User: The target is a Rhodobacter phage tail assembly chaperone (E, or 41 or 14), possibly just one domain of it: MSRRGEGEAAFTFKGADYRLVIDFNALADFEDQIGENAFARLDRSLDVPLTAVEQRAFLWAALRDQHPQIDLRAAGKMVKAGRLAFRAALASFLAEPETGEEEEEEEGAGESGGGK

The starting binder is an antibody Fv: VH: QVQLQQSDAELVKPGASVKISCKASGYTFRIKVIHWVKQKPEQGLEWIGYIFPRRGWTKYNEKFKGKATLTADKSSSTAYMQLNSLTSEDSAVYFCKMLSSRYWGQGTTLTVSS VL: DIVMTQSQKFMSTSLGNRVSVTCKASQNIKDNLAWFQQKPGQSPKTLIYSASKRYSGVPDRFTGSGSGTDFTLTINNVQSEDLAEYFCQQDKSSSETFGGGTKLEIK

The two are predicted to dock like this:
Amino acid sequence: MSRRGEGEAAFTFKGADYRLVIDFNALADFEDQIGENAFARLDRSLDVPLTAVEQRAFLWAALRDQHPQIDLRAAGKMVKAGRLAFRAALASFLAEPETGEEEEEEEGAGESGGGK
Amino acid sequence: QVQLQQSDAELVKPGASVKISCKASGYTFRIKVIHWVKQKPEQGLEWIGYIFPRRGWTKYNEKFKGKATLTADKSSSTAYMQLNSLTSEDSAVYFCKMLSSRYWGQGTTLTVSS
Amino acid sequence: DIVMTQSQKFMSTSLGNRVSVTCKASQNIKDNLAWFQQKPGQSPKTLIYSASKRYSGVPDRFTGSGSGTDFTLTINNVQSEDLAEYFCQQDKSSSETFGGGTKLEIK
């Protein structure tokens, strides 16, 4: 019985399939890479998007459960291809539904920006 | 927007347990991680721990391991802190707050008296 | 644990003056610092996050500065409603810790 969508997503890169898992270890690995509180940084990302270095770090951390052989530099090459899957996994990991509709992921600024 | 409503003050005997609630209401797009903080009169604030209710993940200040147990009920948007084996040193005001949010609960006063 | 130190426990000032509350971290926390205000009998209210960023609705007479290990909350044009205790708190670590507090008295 699958629990897909609870911090999990998949994407294809150069013909191979990759699975993202955002779990406690992924947050710990991300925290180690950026040197600061992962929850605090993720909450701030609603105002100040993650940098390229931070995106690579979190993508790498999310790949480790299913693809432990992938290192930071390899994950960096996948950031563009994995962007939508990563945003979906992160949203399902964190999100309470927004009021309104979202076509793509929304970033908050003060009051809710409705989604479709 | 978000309001954090804590349960009423408690007067309990040494050795008992108490369970303090923190209900979140209102909308926010901010991450809902609930932190718990202890404040004794004329003393600073002590961080007890957090719970991430969506996943049930917790982290504790080592000082409070075994003393505090954090749980949550996602369906009611309520976080709980249970304090065990109460002594007079546990008499304090206990706050819940959101991570990176300016929202604090109103506090719950716990008095442990024999 | 990261120790947060507020060396002055009490400060006195007069209406309209400027006062500065200091906070030192035991290690580099970059800008991962918040300032709280707690008025007598009330719950804390966060004023500043990320060392220098004001929350919406916080008067601009409150300013935060510093990074690394040394941080300052400056209150300009002190008002009577600023009678409170002020705490710093780091969130560099998920094991957050608080300073001991500084009580501001207004003559």
């Amino acid at each position: 019985m699958s629990r897909r969508g609870e911090g999990e997503a998949a994407f294809t890169f150069k013909g191979a399939d990759y699975r993202l898992v955002i779990d406690f270890n992924a947050l710990a690995d991300f925290e180690d890479q950026i040197g600061e509180n992962a929850f605090a940084r993720l909450d701030r990302s609603l105002d100040v998007p993650l940098t390229a270095v931070e995106q690579r770090a979190f993508l790498w951390a999310a790949l480790r459960d299913q693809h432990p052989q992938i290192d930071l530099r390899a994950a960096g090459k996948m950031v563009k291809a994995g962007r939508l899957a990563f945003r979906a996994a992160l949203a399902s990991f964190l999100a309470e539904p927004e009021t309104g509709e979202e076509e793509e992921e929304e970033e908050g600024a003060g009051e809710s920006g409705g989604g479709k | 927007q978000v309001q954090l409503q804590q349960s009423d003050a408690e007067l309990v005997k040494p050795g008992a347990s108490v369970k303090i609630s923190c209900k979140a209401s209102g909308y926010t797009f901010r991450i809902k991680v609930i932190h718990w903080v202890k404040q004794k009169p004329e003393q600073g604030l002590e961080w007890i721990g957090y719970i991430f209710p969506r996943r049930g993940w917790t982290k504790y200040n080592e000082k409070f391991k075994g003393k505090a147990t954090l749980t949550a009920d996602k369906s009611s948007s309520t976080a709980y802190m249970q304090l065990n084996s109460l002594t007079s040193e546990d008499s304090a005001v206990y706050f819940c707050k959101m991570l990176s949010s300016r929202y604090w609960g109103q506090g719950t006063t716990l008095t442990v008296s024999s | 644990d990261i120790v947060m130190t507020q060396s002055q426990k009490f400060m006195s000032t007069s209406l309209g003056n400027r006062v500065s509350v200091t906070c030192k971290a035991s290690q580099n926390i970059k800008d991962n610092l918040a300032w709280f205000q707690q008025k007598p009998g009330q719950s804390p209210k966060t004023l500043i996050y990320s060392a220098s960023k004001r929350y919406s609705g916080v008067p601009d007479r409150f300013t935060g500065s510093g990074s690394g290990t040394d941080f300052t909350l400056t209150i300009n044009n002190v008002q009577s409603e600023d009678l409170a205790e002020y705490f710093c708190q780091q969130d560099k670590s998920s094991s957050e810790t608080f300073g001991g507090g500084t009580k501001l008295e207004i003559k």

What is the site like?

Advisor: It is largely helical. Target F24, L27, F39, L42, L46 and F93 offer hydrophobic surface, alongside polar N37 and acidic E31, E36, D43 and D47. Numbering is sequential along each chain, with no antibody scheme applied. All structures and binding effects here are computed, so experiments might show something different.

User: How's binding affected by heavy-chain R55Y?

Advisor: Very negatively, the prediction says. In the template, meaning the best design so far, this CDR-H2 arginine hydrogen-bonds to the backbone of target I22 and rests against F93. The mutant cannot be placed reliably; a rigid ring may fit poorly where a flexible side chain lies.

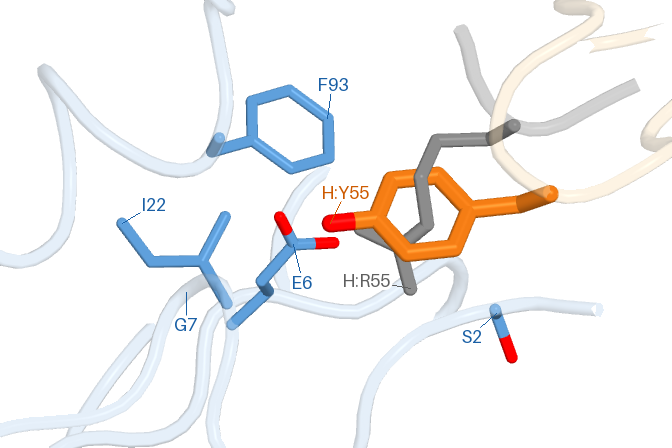
Heavy-chain R55Y, with the old side chain in gray, the new one in orange, and target residues including E6, I22 and F93 in blue. Only one of the repeated predictions is pictured each time, with dashes for its possible hydrogen bonds; the text counts only contacts that most of the models share.

User: How should light-chain D91V rank against the template?

Advisor: Far below it in predicted binding. This CDR-L3 aspartate only grazes target N37 and A40, and the mutant has no dependable pose. Such faint contacts don't explain so large a loss.

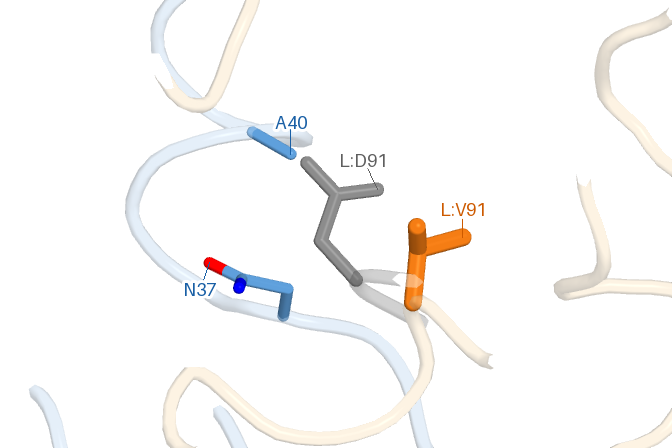
Light-chain D91V beside target N37 and A40.

User: Characterise the effect of light-chain S94N.

Advisor: Strongly unfavourable for modelled binding. The serine, also in CDR-L3, brushes target E31 and N37. The mutant's placement is uncertain, and the cause of the drop is unclear.

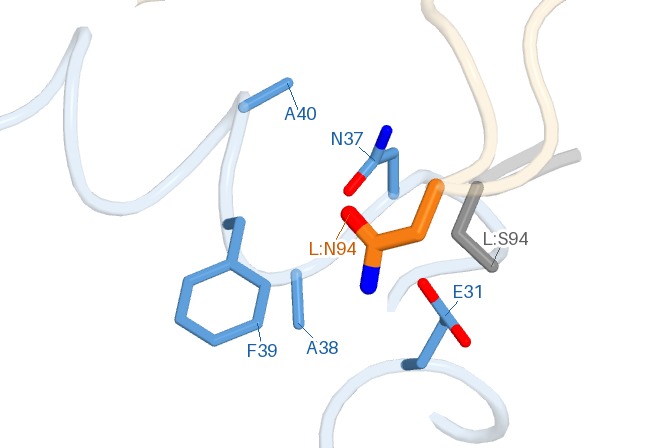
Light-chain S94N laid onto the template's pose, near target E31, N37 and F39.

User: Quick check on heavy-chain Y50K: gain, loss, or wash?

Advisor: A large predicted loss. This CDR-H2 tyrosine lies against target F39. No reliable complex emerges with lysine, which probably serves that phenyl ring poorly by trading a broad aromatic face for a thin, charged chain.

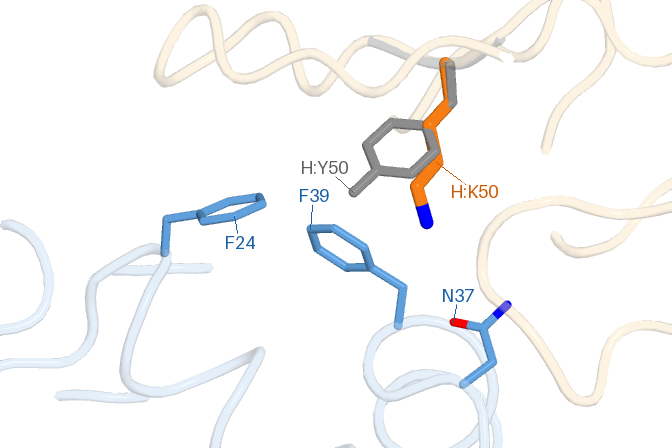
Heavy-chain Y50K laid onto the template's pose, with target F24, N37 and F39.

User: If heavy-chain K32L were made, would binding suffer?

Advisor: Yes, it is expected to. The CDR-H1 lysine forms a salt bridge with target E96. The mutant's pose is unresolved, but leucine cannot pair with a charge, which may account for the decline.

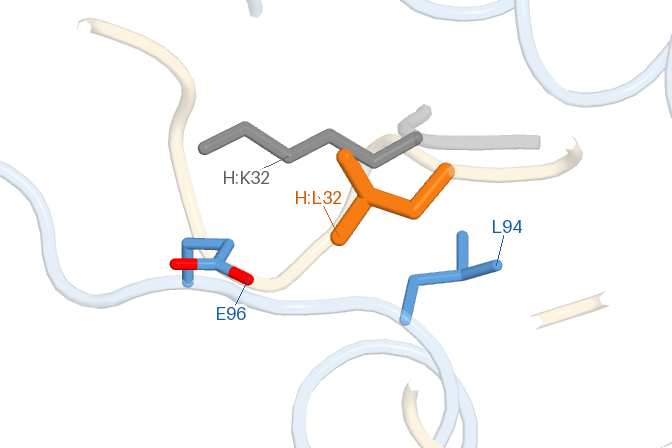
Heavy-chain K32L laid onto the template's pose, near target L94 and E96.

User: How's binding affected by light-chain D91E?

Advisor: It falls sharply in the prediction. Aspartate's light touch on target N37 and A40 gives way to an uncertain pose. Glutamate keeps the charge yet fares badly, as valine does, suggesting that aspartate's particular combination of size and polarity matters.

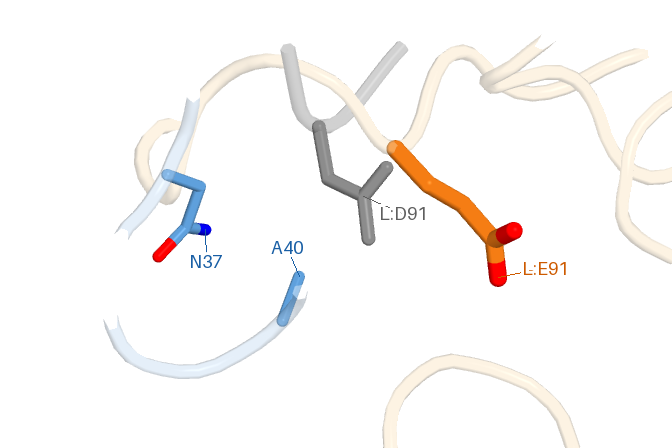
Light-chain D91E with target N37 and A40.

User: Where does heavy-chain F52I rank against the template?

Advisor: Far below, by computed binding. This CDR-H2 phenylalanine contacts both target F39 and F93. The mutant finds no convincing placement, perhaps because the shorter, branched isoleucine cannot span the two rings.

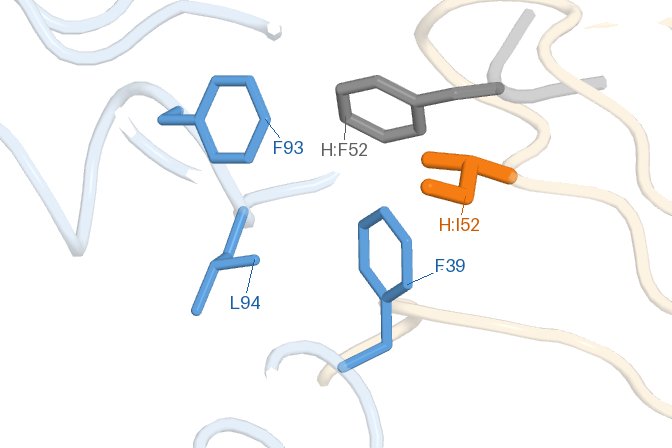
Heavy-chain F52I beside target F39, F93 and L94.

User: Characterise the effect of heavy-chain R30V.

Advisor: Very unfavourable: predicted binding suffers greatly. The CDR-H1 arginine forms salt bridges with target D43 and D47 and hydrogen-bonds to the D43 backbone. The mutant's pose is unreliable, and valine presumably lacks both the reach and the charge for this acidic patch.

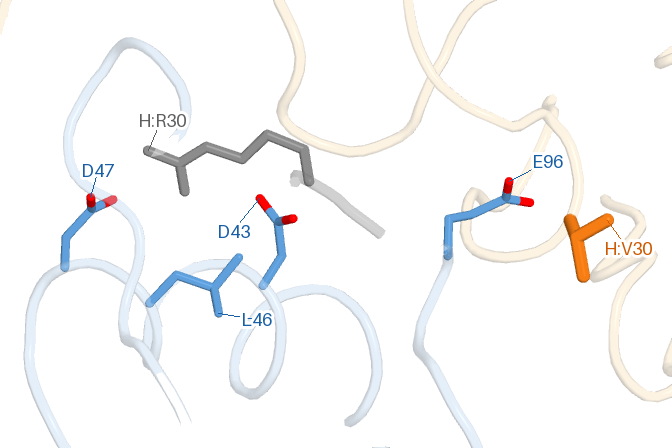
Heavy-chain R30V laid onto the template's pose, with target D43, L46 and D47.

User: Heavy-chain Y27L: gain, loss, or wash?

Advisor: A predicted loss. The CDR-H1 tyrosine just reaches target P97, while leucine makes no lasting contact and the pose shifts. The ring might support its own loop, though the contacts can't establish that. The starting design remains the template.

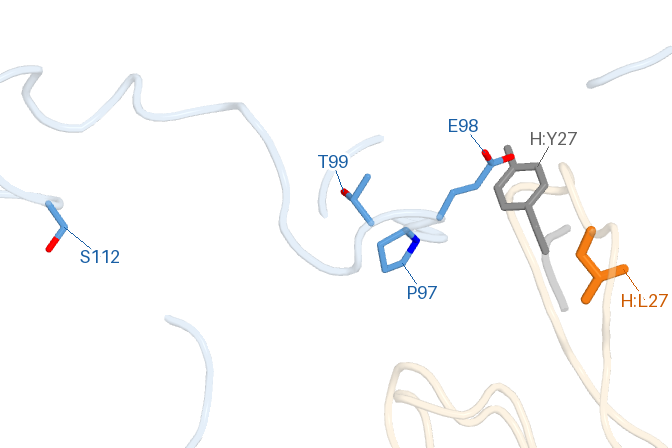
Heavy-chain Y27L near target P97, E98 and T99.

User: Would binding suffer with light-chain S95P?

Advisor: No, it is predicted to improve, and this mutant becomes the template. Neither residue at this CDR-L3 position holds a steady target contact. Elsewhere, light-chain S94 gains a hydrogen bond to target N37 and heavy-chain K59 gains a salt bridge with target E31, while heavy-chain R55 loses its bond to the target's I22 backbone. Proline restricts the backbone and may hold the loop in a useful shape.

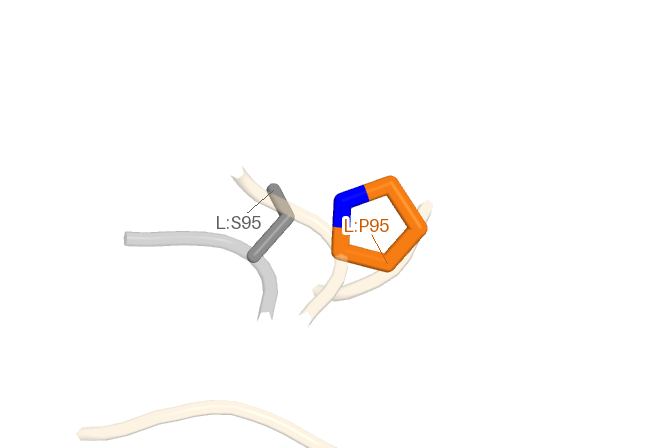
Light-chain S95P, with the old binder laid onto the new pose and no target residue close enough to draw.

User: How's binding affected by light-chain S94N on this template?

Advisor: It isn't, really, in the prediction. Asparagine keeps serine's backbone and side-chain hydrogen bonds to target N37. The same substitution is very costly in the starting design, so the neighbouring proline appears to make it tolerable. The template keeps serine.

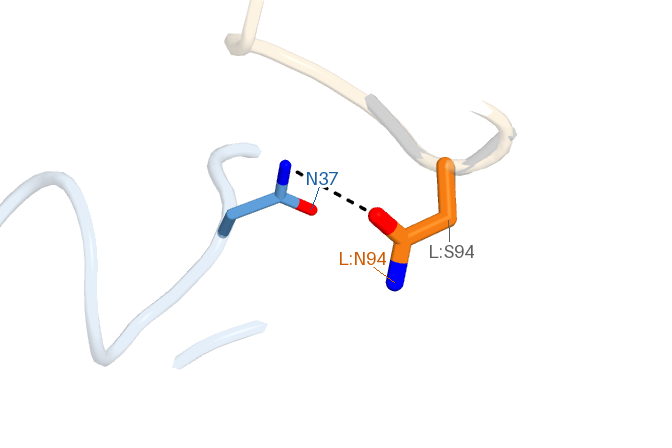
Light-chain S94N beside target N37.

User: How should light-chain S93D rank?

Advisor: About level with the template in expected binding, so it isn't carried forward. Both residues only skim target G35 and N37 from CDR-L3, which may leave the added charge little to act on.

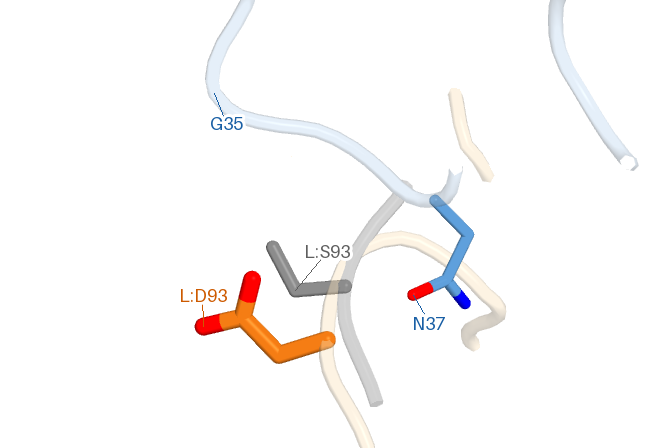
Light-chain S93D near target G35 and N37.

User: Characterise the effect of heavy-chain R54K.

Advisor: Favourable: modelled binding improves, and the template takes the lysine. The CDR-H2 arginine forms a salt bridge with target E6, lies against E6 and A95, and hydrogen-bonds to the backbones of S92, F93 and A95. Lysine keeps those backbone bonds, gives up E6 and settles against F93 as the pose shifts. Its smaller charged tip may fit this helix end better.

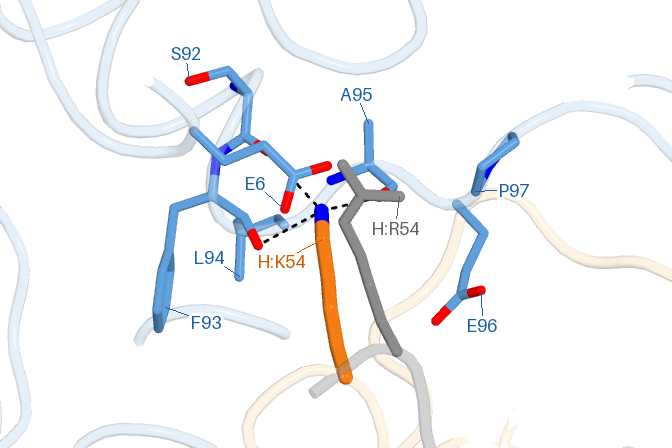
Heavy-chain R54K with target E6, S92, F93 and A95.

User: Light-chain K92F: gain, loss, or wash?

Advisor: A computed gain, which joins the template. The CDR-L3 lysine hydrogen-bonds to the backbone of target G35. Phenylalanine loses that bond but retains the packing against target E36 and the backbone-to-backbone bond with N37. A ring may cover E36's carbon chain better, although the pose also moves, so the benefit need not be local.

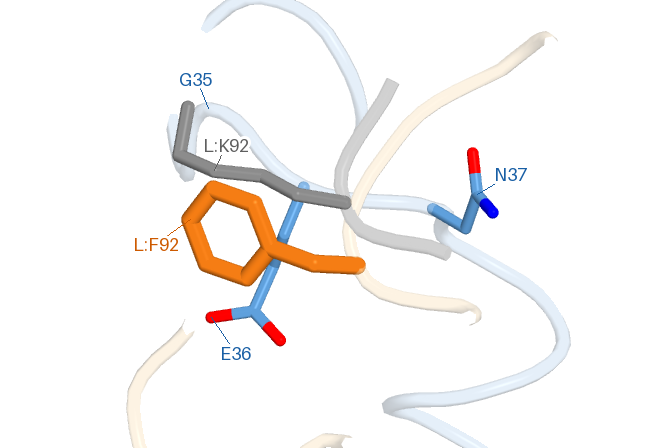
Light-chain K92F beside target G35, E36 and N37.

User: If heavy-chain K54S were made, would binding suffer?

Advisor: Yes, predicted binding weakens, so lysine stays. In the current template it hydrogen-bonds to the backbone of target S92, whereas serine makes no persistent contact. Both arginine and lysine reach that backbone; serine is probably too short.

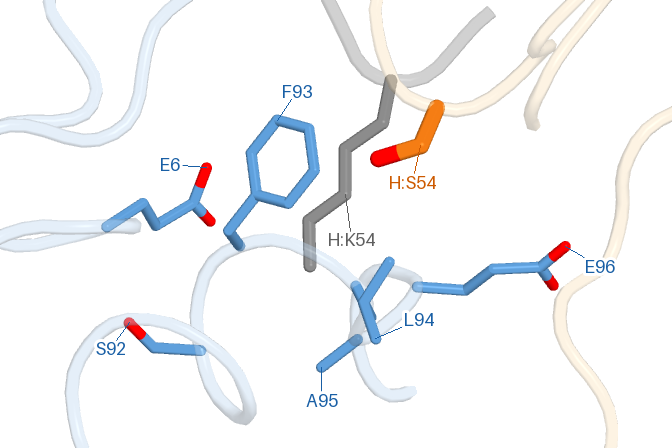
Heavy-chain K54S near target S92, F93 and A95.

User: How's binding affected by heavy-chain L99N?

Advisor: Hardly at all, as modelled. The CDR-H3 leucine sits against target F39, A40 and D43. Asparagine only grazes F39 and D43, but heavy-chain S100 gains a hydrogen bond to target D43, possibly offsetting the lost packing. The template keeps leucine.

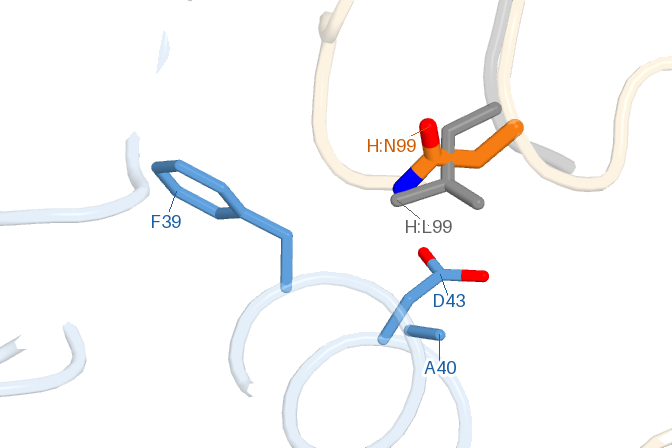
Heavy-chain L99N with target F39, A40 and D43.

User: Which design comes out best overall?

Advisor: The one combining light-chain S95P and K92F with heavy-chain R54K. Its predicted binding is far better than the start's, and its interface is confidently modelled.

Its sequence is: VH: QVQLQQSDAELVKPGASVKISCKASGYTFRIKVIHWVKQKPEQGLEWIGYIFPKRGWTKYNEKFKGKATLTADKSSSTAYMQLNSLTSEDSAVYFCKMLSSRYWGQGTTLTVSS VL: DIVMTQSQKFMSTSLGNRVSVTCKASQNIKDNLAWFQQKPGQSPKTLIYSASKRYSGVPDRFTGSGSGTDFTLTINNVQSEDLAEYFCQQDFSSPETFGGGTKLEIK

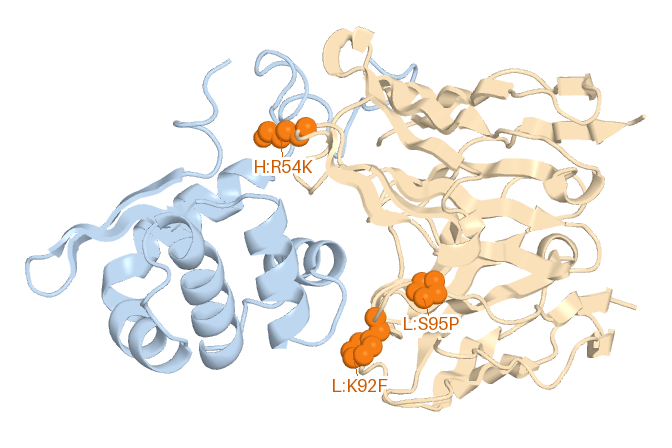
The whole final complex, with the target pale blue, the binder pale orange and side chains that differ from the start as orange spheres.

User: What does this target want from a binder?

Advisor: The predictions favour aromatic heavy-chain Y50 and F52 against target F39, with F52 also reaching F93. Heavy-chain I31 and W57 extend that hydrophobic contact, though no mutant tests them. Around it, they favour long, positive heavy-chain residues: R30 for target D43 and D47, K54 for the S92 backbone, and R55, whose bond to the I22 backbone is back in the final design.

In the light chain, they favour proline at 95, phenylalanine at 92 against target E36, and serine or, given that proline, asparagine at 94 to bond with target N37. They also favour keeping light-chain D91, which ends up in a salt bridge with target R44.

They argue against replacing that aspartate with valine or glutamate, removing the rings at heavy-chain 27, 50 or 52, and the uncharged replacements tried at heavy-chain 30, 32, 54 and 55. Light-chain 93 and heavy-chain 99 look more forgiving, on the evidence of one substitution each.